Side-chain swaps in a minibinder against an archaeal DUF211 protein

The target is a DUF211 domain-containing protein from Archaea. Its binding site spans several strands and nearby loops, with a mix of charged, polar and hydrophobic residues.

Target sequence: MSKRSSANIRKLVLDVLKPHSPTLPEFAAKLGAVPGVSGANVTLIEIDKDTETVKVTVEGELDYGKIRAVIEEWGGVIHSVDEVSTGSFKSGDSSSKEKRSRLRTQEDKD

Starting sequence of the 74-residue helical minibinder: SRLMREFEEAVRESMPKIRRTYARKAEELIRNSGGLGAGEVARRLERLEQKKEKRKRLRAELLARKYARKAAAQ

All structures and outcomes here come from computational predictions assessed at the interface, not from measurements. Each mutant carries one swap and is compared with the baseline, the best design up to that point.

1. Binder Ala10, in the first helix, has no steady contact with the target. What does Ala10Glu do to the starting design? The swap is predicted to be harmful and is dropped. The mutant cannot be placed reliably on the target, so contacts do not explain the result.

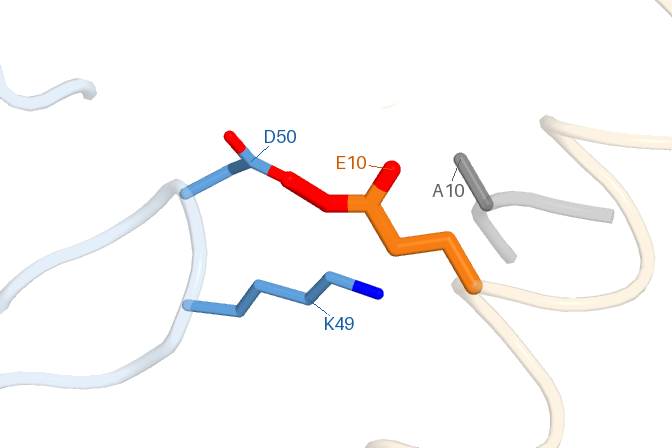
Ala10Glu, with the old side chain in gray, the new one in orange, and target Lys49 and Asp50 in blue. Each close-up shows one of several predicted models, with close polar atoms joined by dashes; only those that persist from model to model count as bonds in the text.

2. Binder Arg65, in the second helix, only grazes target Gly75, Gly76 and Val77. How does Arg65Ser fare? It is predicted to be harmful, and arginine stays. No dependable bound arrangement emerges. Serine favors helices less than arginine does, so the cost may lie in the binder's own structure.

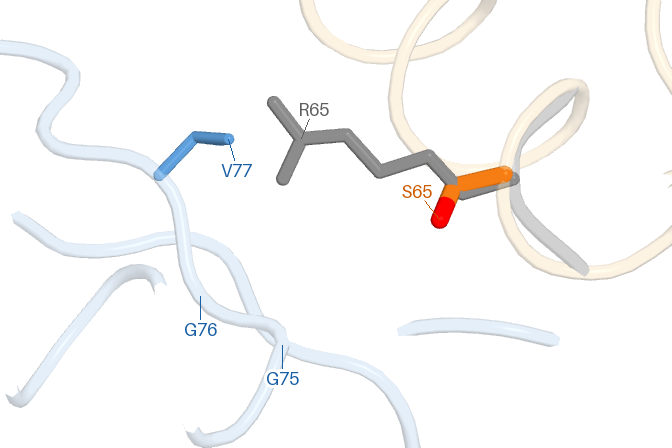
Arg65Ser near target Gly75, Gly76 and Val77, with the mutant laid onto the earlier design's pose.

3. Binder Lys54, in the second helix, rests against target His79 and hydrogen bonds to its backbone. What follows from Lys54Gln? The prediction is that it is harmful, which leaves the baseline unchanged. The mutant's position on the target is uncertain. Glutamine can also donate a hydrogen bond, so lysine's reach or charge may be what matters.

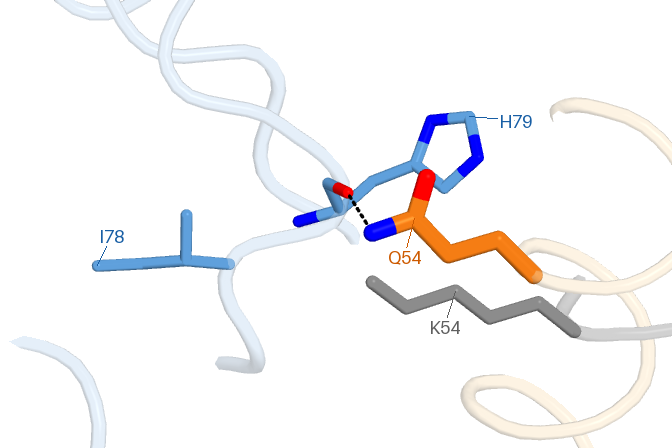
Lys54Gln beside target Ile78 and His79.

4. Binder Arg59, in the second helix, forms a salt bridge with target Asp48 and both touches and hydrogen bonds to target Thr51. What is the effect of Arg59Pro? This swap is predicted to be harmful and is set aside. The model finds no convincing complex. Proline has no charge and no backbone amide hydrogen, so it probably disturbs the helix as well as removing the salt bridge.

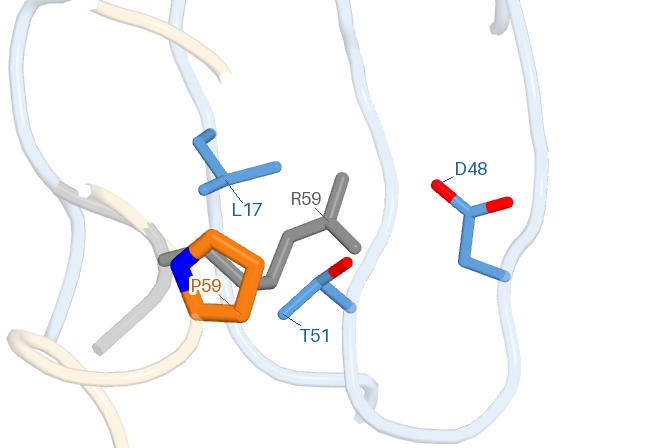
Arg59Pro with target Leu17, Asp48 and Thr51.

5. From the second helix, binder Leu62 nestles against target Leu17, Lys18, Pro19, Thr51 and Val77. How does Leu62Trp compare? Tryptophan is predicted to be harmful, so leucine remains. The binder no longer settles into a clear position. Both residues are hydrophobic, but the broad, rigid indole ring may not fit where leucine does.

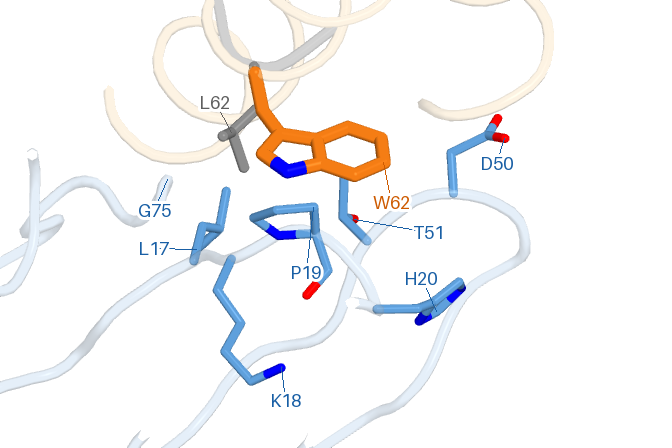
Leu62Trp laid onto the earlier design's pose, among target Leu17, Lys18, Pro19, His20, Asp50, Thr51 and Gly75.

6. Binder Leu58, a turn earlier in that helix, lies against target Val77 and His79. What happens with Leu58Arg? The mutant is not kept, as the swap is predicted to be harmful. Its placement is too uncertain to read contacts from. A long, positively charged side chain may be hard to accommodate against this stretch of strand.

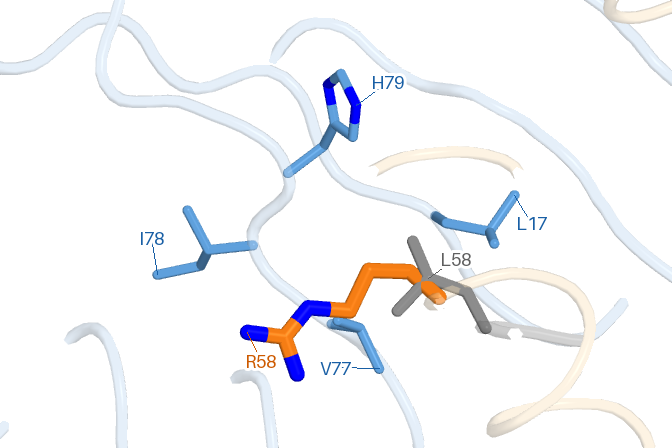
Leu58Arg near target Leu17, Val77, Ile78 and His79.

7. Binder Lys66, late in the second helix, makes a salt bridge with target Asp50. What does Lys66Ile bring? It is predicted to be very helpful, and this mutant becomes the baseline. Ile66 sits against target Pro19 and Asp50. Elsewhere, binder Leu63 gains contact with target Thr51, while target Asp50 gains a hydrogen bond from binder Tyr67 and a salt bridge from binder Lys70. Isoleucine probably suits the nonpolar proline ring, with its neighbors taking over the polar needs of the aspartate.

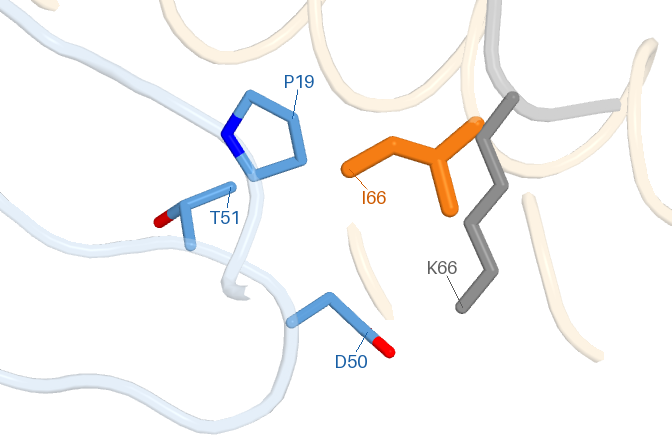
Lys66Ile with target Pro19, Asp50 and Thr51.

8. In the new baseline, binder Arg59 leans on target Leu17 and Thr51 and pairs with the charge of target Asp48. How does Arg59Tyr turn out? It is predicted to be very harmful and is discarded. No reliable complex is obtained. Tyrosine cannot make the salt bridge, and its stiff ring may fit poorly where a flexible chain lay.

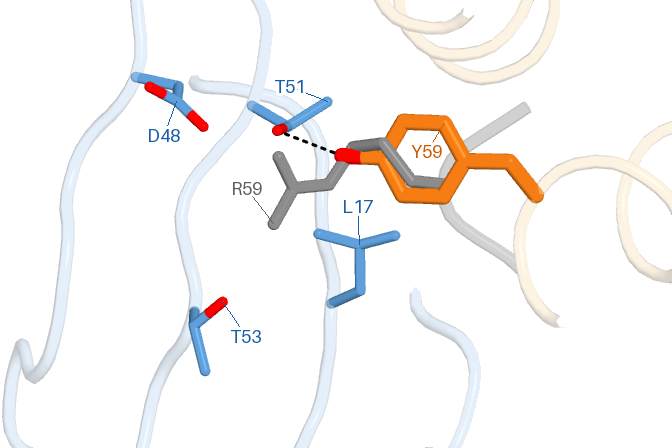
Arg59Tyr beside target Leu17, Asp48, Thr51 and Thr53.

9. Binder Leu62 now contacts target Leu17, Lys18, Pro19 and Thr51. What comes of Leu62Gln? The baseline stands, because glutamine is predicted to be very harmful. The mutant's binding geometry is unresolved. A polar amide is probably a poor match for this largely nonpolar patch, and together with the tryptophan result this suggests that both size and hydrophobicity count.

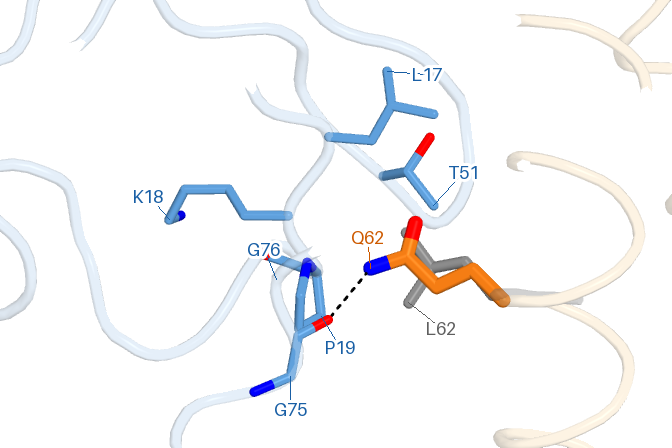
Leu62Gln among target Leu17, Lys18, Pro19, Thr51, Gly75 and Gly76.

10. Binder Lys51, in the second helix, touches target His79 and hydrogen bonds to it through the binder's backbone. What does Lys51Arg do? It is predicted to be harmless, with no real gain, so lysine is retained. Arg51 keeps the hydrogen bond but loses the packing. A bond made by the backbone need not depend on the side chain, which may explain the tolerance.

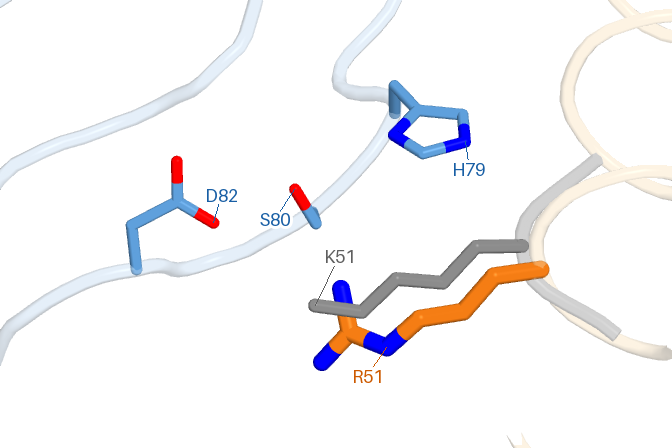
Lys51Arg near target His79, Ser80 and Asp82.

11. With Ile66 in place, binder Ala10 just brushes target Asp50. How does Ala10Glu fare on this baseline? Here it is predicted to be helpful, and it is carried forward with Lys66Ile. Glu10 lies along target Lys49 and Asp50 and hydrogen bonds to the backbone of Asp50, while binder Leu63 loses its contact with that aspartate. The new contacts apparently outweigh bringing like charges close. The same swap was unfavorable in the starting design, so Lys66Ile may have set this loop within useful reach.

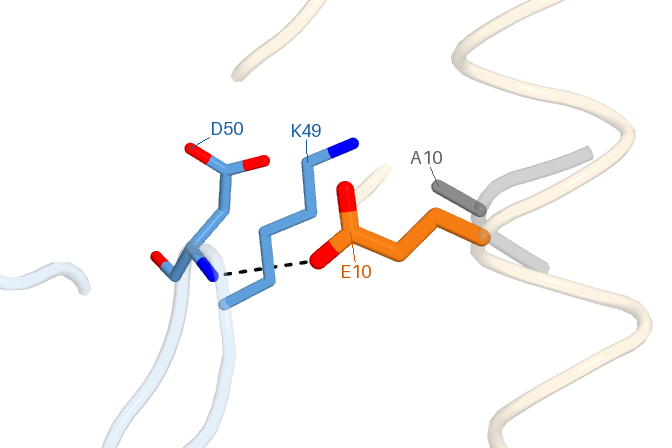
Ala10Glu beside target Lys49 and Asp50.

12. Binder Leu63, in the second helix, presses against target Thr51. What is the result of Leu63Val? Valine is predicted to be harmful and is not adopted. It makes only glancing contact with the threonine. Although still hydrophobic, it is probably too short, and branching next to the backbone also suits a helix less well.

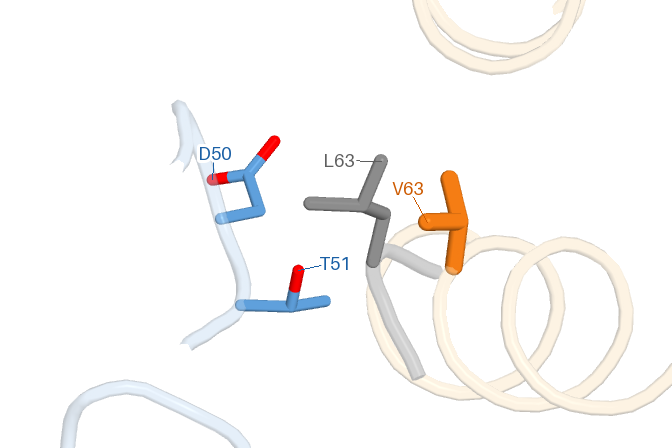
Leu63Val with target Asp50 and Thr51.

13. Binder Arg55, in the second helix, forms a salt bridge with target Asp15, hydrogen bonds to target Thr53 and rests on target His79. Where does Arg55Lys leave the design? About where it was: the swap is predicted to be harmless, and the baseline keeps arginine. Lys55 gives up the polar interactions and lies against target Leu17 and His79. The added nonpolar contact may offset the loss.

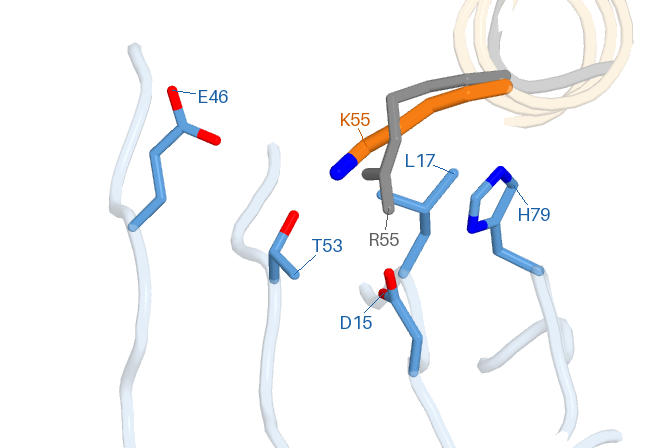
Arg55Lys among target Asp15, Leu17, Glu46, Thr53 and His79.

14. Binder Leu63 still has target Thr51 as its packing partner. What happens with Leu63Thr? This swap is predicted to be harmful, and leucine stays. Thr63 scarcely reaches its partner. Binder Tyr67 gains contact with target Asp50, but binder Glu10 loses its packing and hydrogen bond there. As with valine, a short, branched side chain seems unable to fill leucine's place.

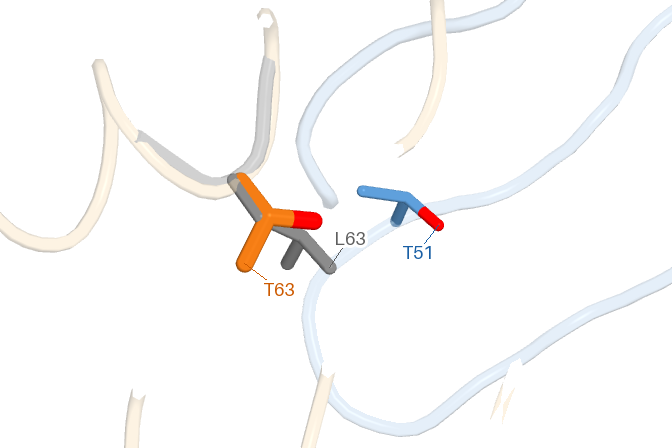
Leu63Thr beside target Thr51, with the old binder laid onto the new pose.

15. Binder Arg59 now lies against target Leu17, Asp48 and Thr51, with a salt bridge to the aspartate and a hydrogen bond to the threonine. How does Arg59Lys compare? Lysine is predicted to be helpful and joins the baseline. It keeps the salt bridge, the hydrogen bond and the packing against target Leu17 and Thr51. Packing against target Asp48 is lost, as is that of binder Leu62 against target Pro19. The contacts do not explain the gain, though a slimmer flexible cation may fit more easily.

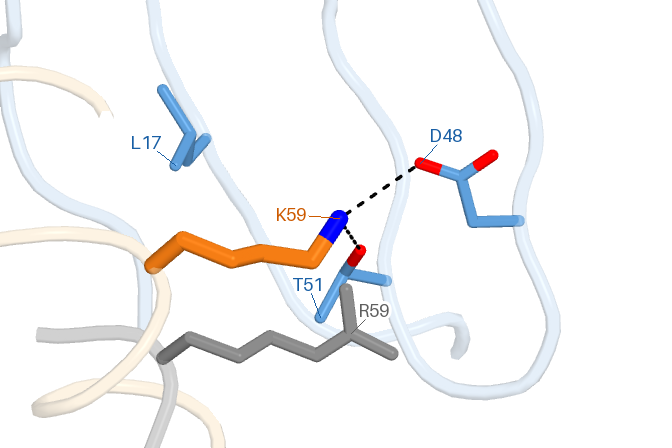
Arg59Lys with target Leu17, Asp48 and Thr51.

16. Binder Leu58 continues to cover target Val77 and His79. What is the effect of Leu58Gln? It is predicted to be harmless but no improvement, so the baseline is unchanged. Gln58 keeps that packing and adds hydrogen bonds to target His79 and the backbone of target Ile78. Meanwhile, binder Lys17 loses its packing and salt bridge with target Glu46, and binder Lys51 loses its backbone hydrogen bond to target His79. The gains and losses may roughly cancel.

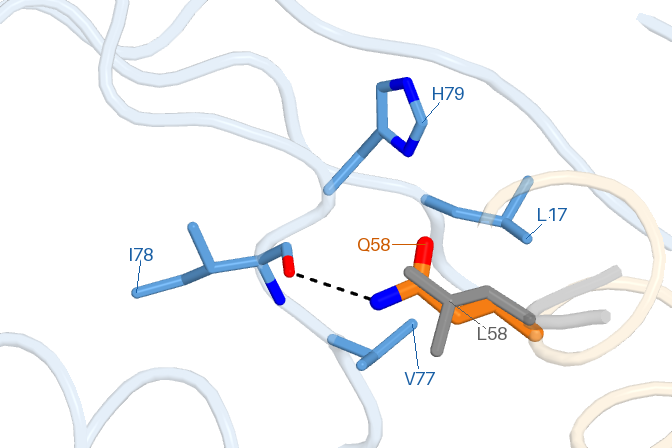
Leu58Gln near target Leu17, Val77, Ile78 and His79.

17. Binder Leu63 remains in contact with target Thr51. What does Leu63Glu do? Glutamate is predicted to be very harmful and is rejected. It still reaches the threonine but brings a negative charge close to target Asp50. Binder Glu10 loses its packing and hydrogen bond at that aspartate, and binder Lys59 loses target Leu17, although binder Leu62 regains target Pro19. Charge repulsion probably unsettles the fit around this acidic loop.

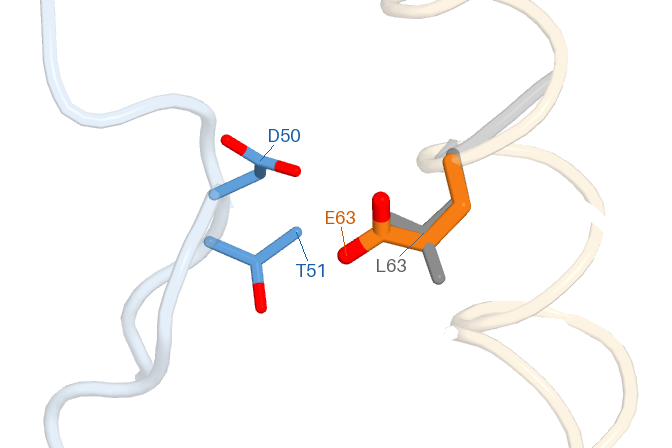
Leu63Glu beside target Asp50 and Thr51.

The best design overall carries Ala10Glu, Arg59Lys and Lys66Ile. It is predicted to be far better than the starting design, and its interface is modelled with confidence.

Final sequence: SRLMREFEEEVRESMPKIRRTYARKAEELIRNSGGLGAGEVARRLERLEQKKEKRKRLKAELLARIYARKAAAQ

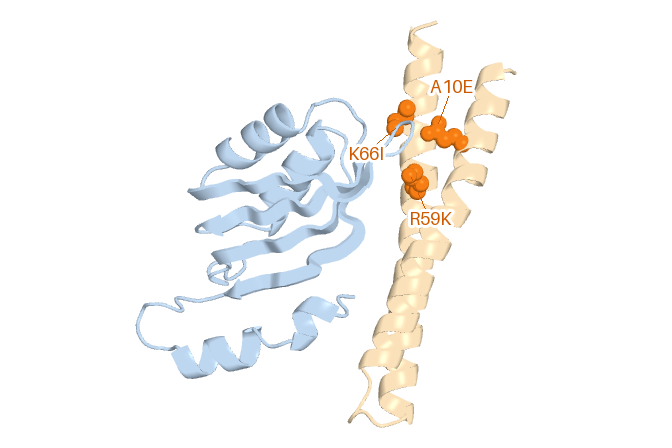
The whole final complex, with the target in pale blue, the binder in pale orange and the side chains that differ from the start as orange spheres.

The predictions favor a binder whose second helix lays aliphatic side chains across target Leu17, Pro19 and Thr51. Leucine is the best of the residues tried at binder positions 62 and 63, and isoleucine at 66 gives the largest gain. Flexible positive side chains surround this core: binder Lys59 pairs with target Asp48, binder Lys70 with target Asp50, and binder Lys17, from the first helix, with target Glu46 and Asp48. Glutamate at binder position 10 adds a hydrogen bond to the loop backbone, but is favored only in the design that already has Ile66.

Around target His79, the predictions favor keeping binder Lys54 and allow more freedom nearby. Lysine or arginine serves at binder positions 51 and 55, and leucine or glutamine at 58.

The binder choices they disfavor are proline or tyrosine at 59, tryptophan or glutamine at 62, and short branched side chains or especially glutamate at 63. Arginine at 58 and glutamine at 54 are also predicted to be harmful, as is serine at 65, even though that position has little direct contact with the target.